A nanobody against a Ferrovibrio response regulator

The target, a response regulator from Ferrovibrio or possibly one domain of it: MPHTHMMMLAAQQPPKAAVVLVVEDDDLVRLMTVDYLESCGYLVLEADNAAKARAWFERQAIDLMFTDVQMPGDMDGIALAEWARANHPTVPVIVTSGVASELARYAAGLMMAKPYDLDAVHARIQAALGKRILPSG

The starting binder, a nanobody: QVKLEESGGGLVQAGGSLRLSCAASGSTFNIYSMGWFRQAPGKEREFVADIVPKWDRTYYADSVKGRFTIYRDNYKNTVYLQMNSLKPEDTAVYYCNAFDEITPEDYWGQGTQVTVSS

Modelled complex:
């Protein structure tokens, strides 16, 4: 490969779009959410359970996690949110549920009650990202 | 399912370079997040680098930033790890990994030994 091409690549800075992790076990709900958030300009990673979500935290920088509560596997979405708070405290987490007792369990965090529209998801993500200390750059 | 084969390991002196390759066979190579992990004797496996298919976004462990570069070639179904300025503490078996948000388990290669002598 020509050295000129490599120099051009080294001079470019990557996009600074926020990376959002969507955790949702329902394939259609996840697809719709991911497609919408990508159209808003986010870089979206997806997981269908908590173990996959935790694996993403190991291998990519994540700016925000948006998770449903009800998921199969070793953790529900509230347990996943508590894990993220303990291990990645600078990453805001939004938890969503249609079950009032689940919303009451996580009242100290950022919650979204179902049903919601996707514009409300985008607005809540923007608000959560605006409250954290962003890396300079 | 996907099958991964690493190559390019070997013995190199400190300050030297190696390029690891991970050839994938099977379907769906271009939808996986491809990564490299390493394990030194008596230590836990640790993350080295990852590249997702979306935007070719990369991420590196702090210990290798600026020295290692991950990239992929979708025509060859291969992910590479260019390792420069190698140090003795980079000595490990290096494993290629294919990660998918849907598949219950990751796919792992058999590993390739990298030994950096002083």
């Amino acid at each position: 490969m020509p050295h000129t091409h490599m120099m051009m690549l080294a001079a470019q800075q990557p996009p600074k779009a926020a990376v959002v992790l969507v955790v949702e076990d329902d394939d259609l709900v996840r697809l719709m959410t991911v497609d919408y958030l990508e159209s808003c300009g986010y870089l979206v990673l997806e997981a269908d359970n908590a173990a996959k979500a935790r694996a993403w935290f190991e291998r990519q920088a994540i700016d925000l996690m948006f998770t449903d509560v009800q998921m199969p596997g070793d953790m529900d979405g509230i347990a996943l949110a508590e894990w993220a708070r303990a291990n990645h405290p600078t990453v805001p987490v939004i938890v969503t549920s249609g079950v009032a007792s689940e919303l009451a369990r996580y009242a100290a965090g950022l919650m979204m009650a179902k049903p919601y529209d996707l514009d409300a998801v985008h607005a809540r993500i923007q608000a959560a990202l605006g409250k954290r200390i962003l890396p300079s750059g | 399912q996907v099958k991964l084969e690493e190559s390019g390991g070997g013995l190199v002196q400190a300050g030297g370079s190696l390029r690891l390759s991970c050839a994938a066979s099977g379907s769906t190579f271009n939808i996986y997040s491809m990564g490299w992990f390493r394990q030194a004797p008596g230590k836990e496996r640790e993350f080295v680098a990852d590249i997702v298919p979306k935007w070719d976004r990369t991420y590196y462990a702090d210990s290798v930033k600026g020295r290692f570069t991950i990239y992929r070639d979708n025509y060859k179904n291969t992910v590479y790890l260019q390792m420069n300025s190698l140090k003795p503490e980079d000595t490990a078996v290096y494993y290629c990994n294919a990660f998918d948000e849907i598949t219950p388990e990751d796919y792992w290669g058999q590993g390739t030994q990298v030994t950096v002598s002083s």

The site spans the target's strand residues V19 and L43 to A47, a helix bearing K52, A55, W56, E58 and R59, helical residues D27, R30, V34 and E38, and loop residues Y42, D48, Q60 and A61. Numbering runs sequentially along each chain and follows no antibody scheme. All replacements are in the binder. The structures and binding effects are computed, not measured, and may be mistaken.

Problem: What do D50→R/T103→V, in CDR2 and CDR3, do to the starting design?

Solution: The pair is predicted to bind far worse, with no reliable placement on the target. D50 ordinarily forms a salt bridge with target R59 and a hydrogen bond with target Q60, while the T103 backbone bonds to target K52. Setting arginine against arginine plausibly causes repulsion, though valine may share the blame.

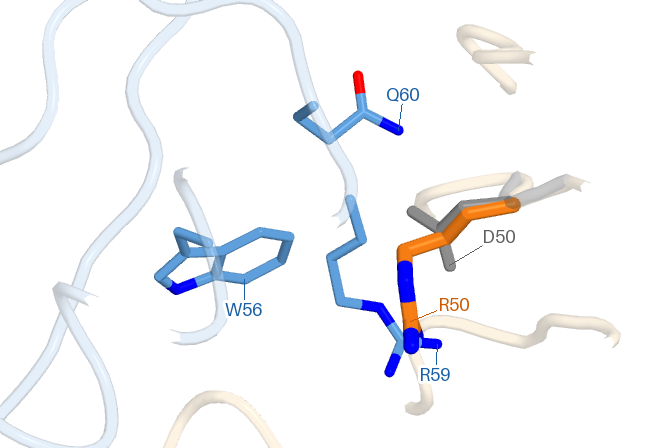
D50→R overlaid on the earlier pose, with the old side chain gray, the new one orange, and target W56, R59 and Q60 blue. In every panel, a dashed line is a polar contact in that particular model; some don't hold up in repeat predictions, and the text doesn't count them.

Problem: How does F99→V, in CDR3, fare alone?

Solution: It scores far below the start. F99 lies against target K52, A55, W56 and R59, and with valine no convincing complex emerges. A short, branched side chain probably cannot cover this helix face as the ring does.

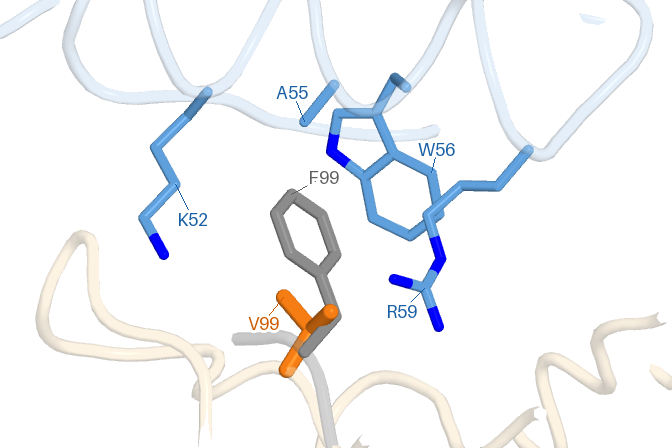
F99→V overlaid on the earlier pose, beside target K52, A55, W56 and R59.

Problem: What about R57→Q/D106→V, in CDR2 and CDR3?

Solution: This design greatly underperforms in silico. In the start, R57 rests on target V19 and L43, and D106 pairs with target K52. The variant has no dependable pose, so the contacts cannot identify the cause.

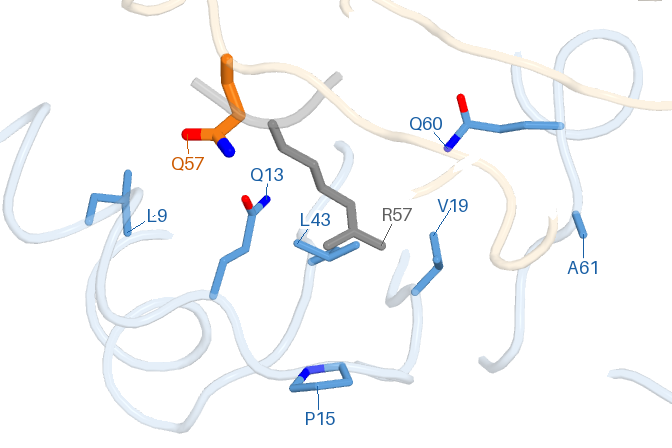
R57→Q near target V19, L43, Q60 and A61.

Problem: What follows from D100→S/I102→G, both in CDR3?

Solution: The pair is predicted to bind better and gives us the working design, the best so far and the basis for comparison. Position 100 keeps its backbone hydrogen bond to target K52. I102 only grazes target R30 and D48, as G102 does target K52. These contacts do not explain the gain, though shedding negative charge near an acidic patch might contribute.

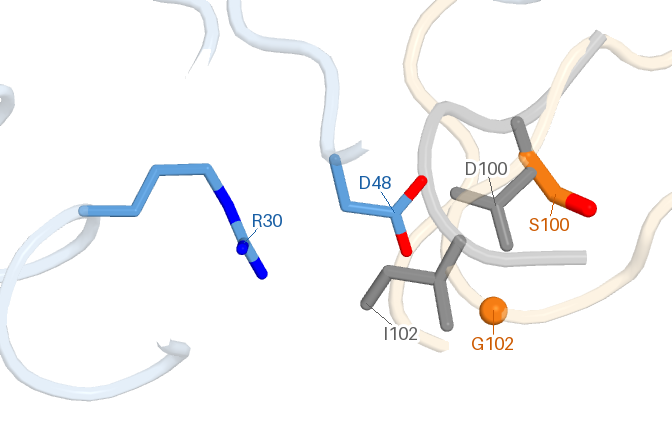
D100→S/I102→G with target R30 and D48.

Problem: How do two tyrosines, D50→Y/E101→Y, in CDR2 and CDR3, compare?

Solution: They are expected to reduce affinity sharply, and the binder's position becomes uncertain. E101 sits near the like charges of target D27 and E46, but also forms a salt bridge with target R30. Removing both acids sacrifices that bridge and the one to target R59 while adding bulk, which may outweigh any relief from repulsion.

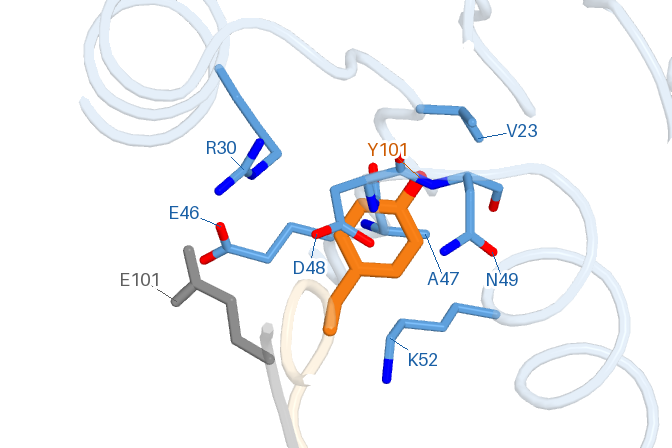
E101→Y overlaid on the earlier pose, near target R30, E46, D48 and K52.

Problem: What does Y32→W do in CDR1?

Solution: It outperforms the working design in silico and is kept. Tyrosine touches target E46 and W56; tryptophan retains both and reaches target A47 and K52. The broader ring seems to span the space between strand and helix more fully. Framework F47 also gains contact with target E58.

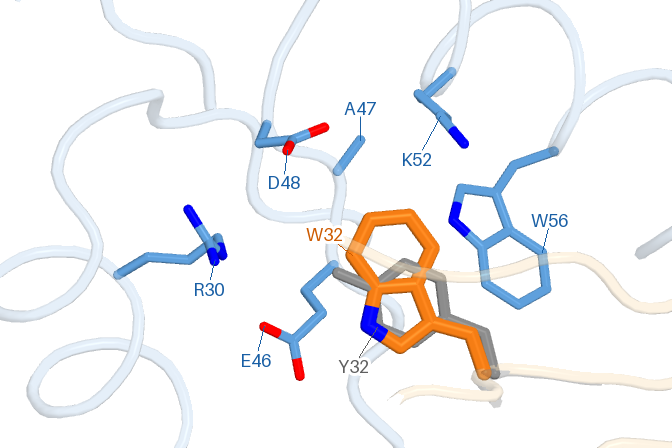
Y32→W among target E46, A47, K52 and W56.

Problem: Where do S33→G/Y59→F, in CDR1 and CDR2, leave us?

Solution: The result scores far below the working design. S33 touches target W56 and hydrogen bonds to target R59, whereas glycine makes no lasting contact. F59 keeps target Q60 and A61 but loses target R59. The binder shifts, and despite some new contacts, W32 leaves target E46, A47 and K52. A looser hold around the target's arginine may allow that movement.

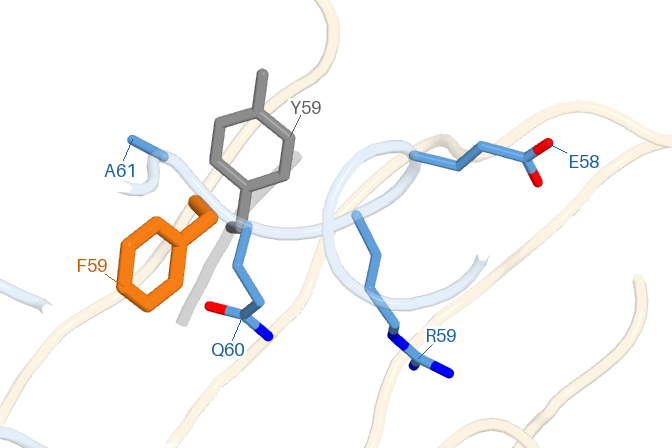
Y59→F beside target E58, R59, Q60 and A61.

Problem: What is the effect of V52→L/Y59→K, both in CDR2?

Solution: Together they are expected to hurt. Leucine adds target L43 and L45 to valine's contacts with target W56 and Q60. Lysine bonds to the backbone of target F57 and E58 but gives up target A61. Meanwhile, binder W55 loses target V44 and binder R57 loses target V19, so the new contacts may come at the expense of the loop's overall fit.

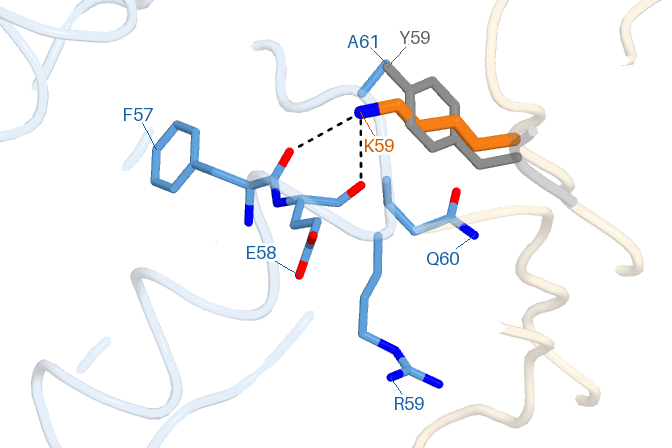
Y59→K with target F57 through A61.

Problem: And W55→Y/R57→M, in the same loop?

Solution: This pair is expected to enhance affinity, and both replacements carry forward. W55 lies on target L43, V44 and L45; tyrosine keeps the first two and hydrogen bonds to target E38 and the target V44 backbone. Like arginine, M57 touches target V19 and bonds to target Q60, now through its backbone, and it also settles against target L45 and Q60. An uncharged, flexible chain plausibly suits these hydrophobic strands, though neither replacement is tested alone.

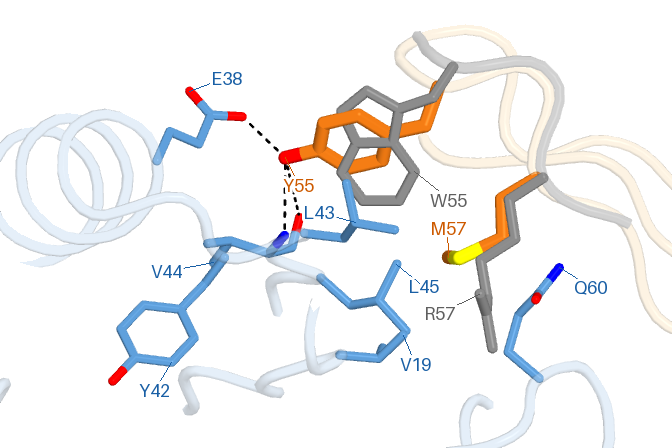
W55→Y/R57→M with target V19, E38, L43, V44, L45 and Q60.

Problem: What happens with S33→K/F99→Y, in CDR1 and CDR3?

Solution: The design is predicted to bind far worse and finds no credible binding position. S33 and F99 both meet target W56 and R59. Lysine could bring crowding and positive charge beside that arginine, and tyrosine's hydroxyl may lack room, but their effects cannot be separated.

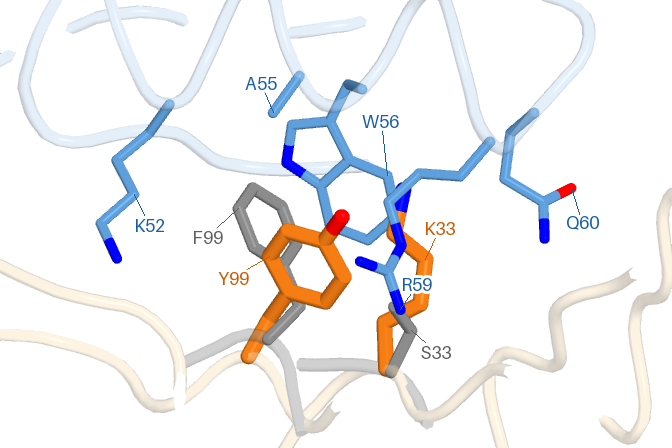
S33→K/F99→Y overlaid on the earlier pose, near target K52, A55, W56 and R59.

Problem: How do F99→Q/G102→R, both in CDR3, perform?

Solution: They underperform in silico. Of the ring's partners, glutamine retains only target R59, again suggesting that phenylalanine fits this helix particularly well. The G102 backbone bonds to target D48, whereas R102 merely brushes target K52. Binder D106 also loses its salt bridge.

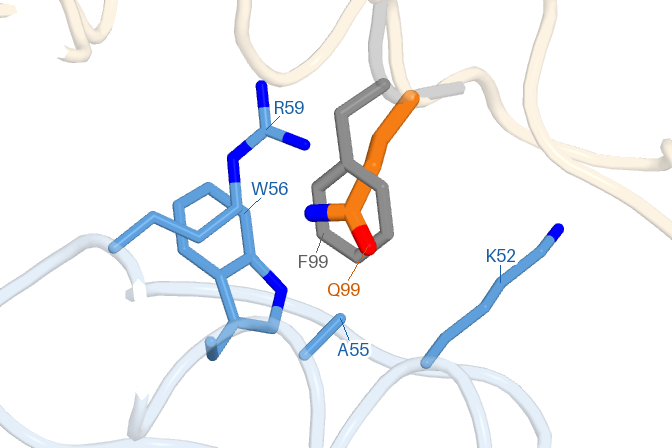
F99→Q beside target K52, A55, W56 and R59.

Problem: What would you expect from S33→Q/D50→H, in CDR1 and CDR2?

Solution: The pair scores below the working design. Q33 still hydrogen bonds to target R59, and H50 to target Q60, but the salt bridge disappears. Binder V52 also loses target L45 and Q60. Extra contacts from W32 and F37 apparently fail to compensate.

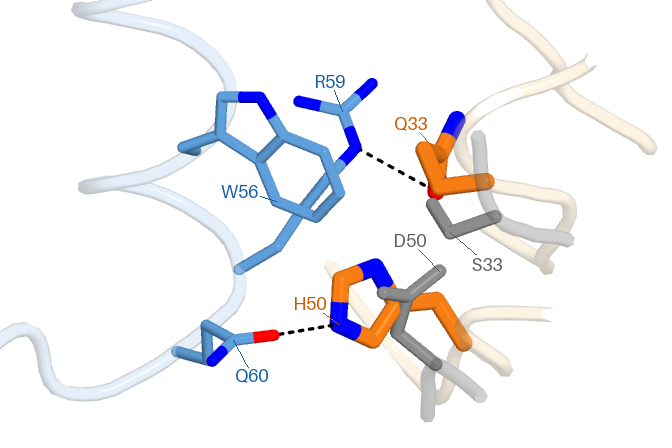
S33→Q/D50→H with target W56, R59 and Q60.

Problem: What does D106→G, in CDR3, do by itself?

Solution: It scores about level with the working design, which keeps D106. Glycine gives up the salt bridge to target K52, and the bond from G102 to target D48 goes too, while framework F37 gains target R59. This bridge seems dispensable, perhaps because water competes for both charges.

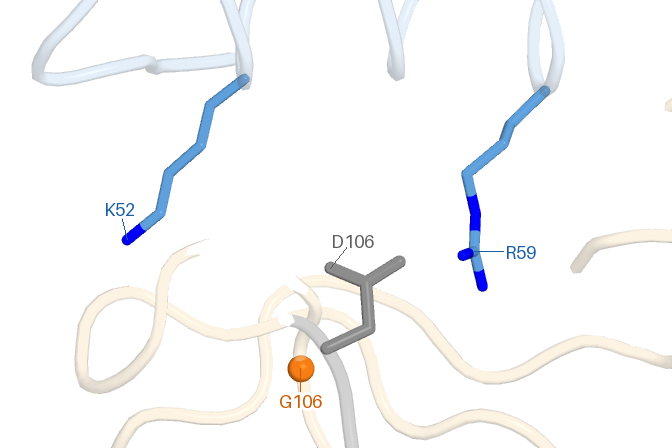
D106→G near target K52 and R59.

Problem: And D50→W by itself, in CDR2?

Solution: It is expected to hurt greatly. Tryptophan still touches target R59 but loses the salt bridge and the bond to target Q60. Binder W32 also parts from target A47, K52 and W56. Both lost charge pairing and added bulk probably matter.

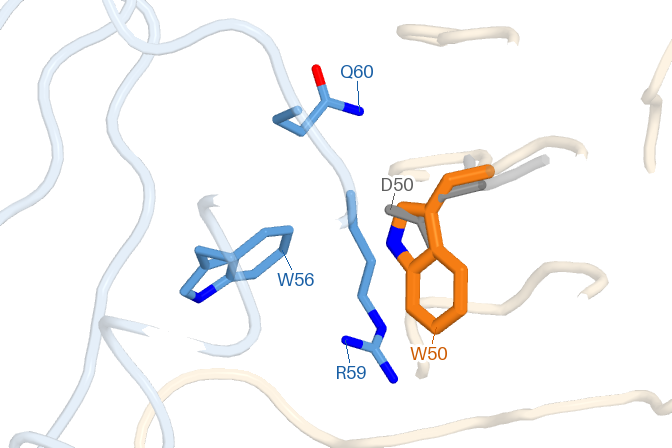
D50→W beside target W56, R59 and Q60.

Problem: How does Y55→F, in CDR2, compare?

Solution: Predicted binding is essentially unchanged, and Y55 stays. Phenylalanine loses the hydrogen bonds to target E38 and V44 yet still rests on target L43 and V44. The ring therefore appears to matter more than the hydroxyl.

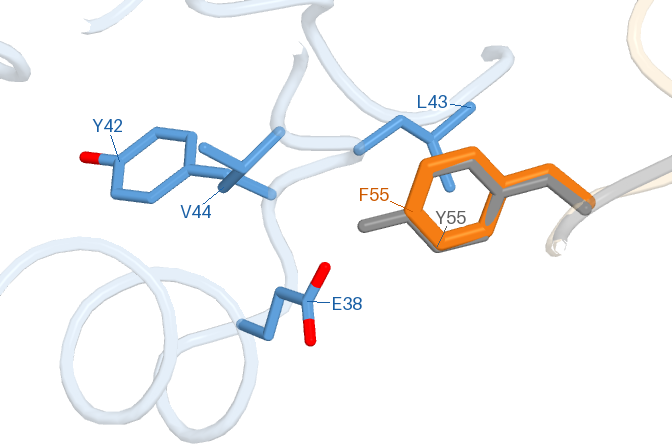
Y55→F with target E38, Y42, L43 and V44.

Problem: What comes of S33→L/D50→E, in CDR1 and CDR2?

Solution: The design scores far below the working design, with no trustworthy pose. S33 and D50 both make polar contacts with target R59. Leucine cannot supply serine's side-chain hydrogen bond, and glutamate keeps the charge but extends it farther. Either could crowd a space suited to short residues.

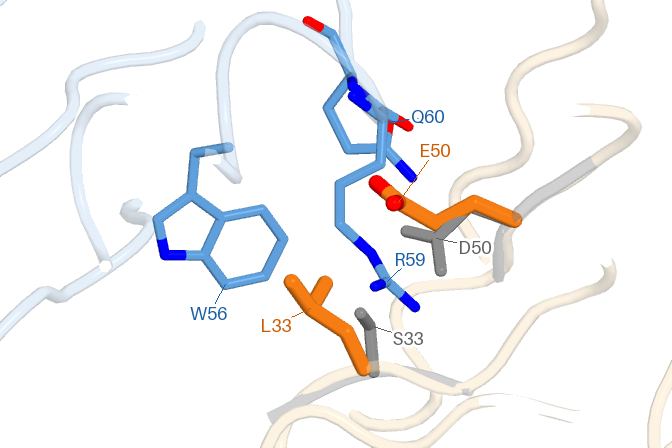
S33→L/D50→E overlaid on the earlier pose, near target W56, R59 and Q60.

Problem: What do Y59→V/S100→L, in CDR2 and CDR3, bring?

Solution: They are predicted to bind much worse. Tyrosine covers target R59, Q60 and A61, of which valine reaches only Q60, and framework F47 loses target E58. L100 preserves the backbone bond to target K52. Lost coverage at binder position 59 is a plausible cause, although leucine may contribute.

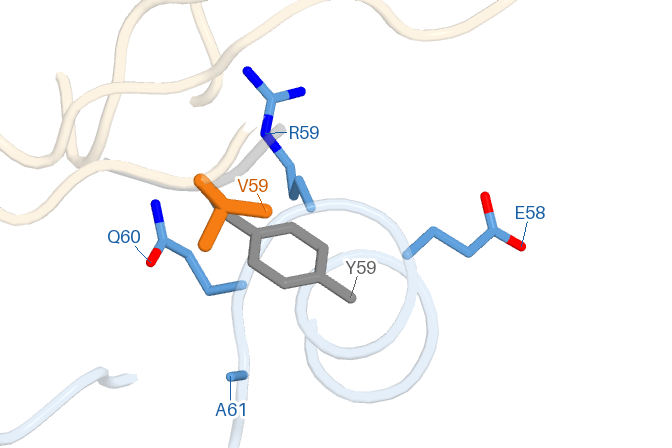
Y59→V beside target E58, R59, Q60 and A61.

The best design overall carries Y32→W/W55→Y/R57→M/D100→S/I102→G. It is predicted to bind far better than the start, with a confidently modelled interface.

Its sequence: QVKLEESGGGLVQAGGSLRLSCAASGSTFNIWSMGWFRQAPGKEREFVADIVPKYDMTYYADSVKGRFTIYRDNYKNTVYLQMNSLKPEDTAVYYCNAFSEGTPEDYWGQGTQVTVSS

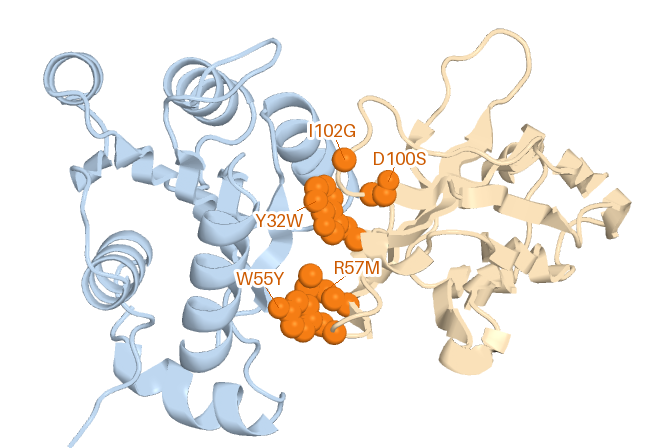
The whole final complex, with the target pale blue, the binder pale orange and side chains that differ from the start as orange spheres.

What, then, does this target want? Around target W56 and R59, the predictions favor short polar binder residues, S33 and D50, accompanied by aromatic ones: W32 between strand and helix, F99 on the helix face, and Y59 over the adjoining loop. On the target's hydrophobic strands, they favor tyrosine or phenylalanine at binder position 55 together with methionine at 57. In CDR3 they favor the small pair S100 and G102, which meet the target through their backbones.

The predictions tolerate losing the binder's Y55 hydroxyl or its D106 salt bridge. They disfavor bulk at binder position 50 and trading away F99 and, on the evidence of paired replacements only, changing S33 or Y59. Above all, they favor keeping the close fit of small polar groups and rings around target R59.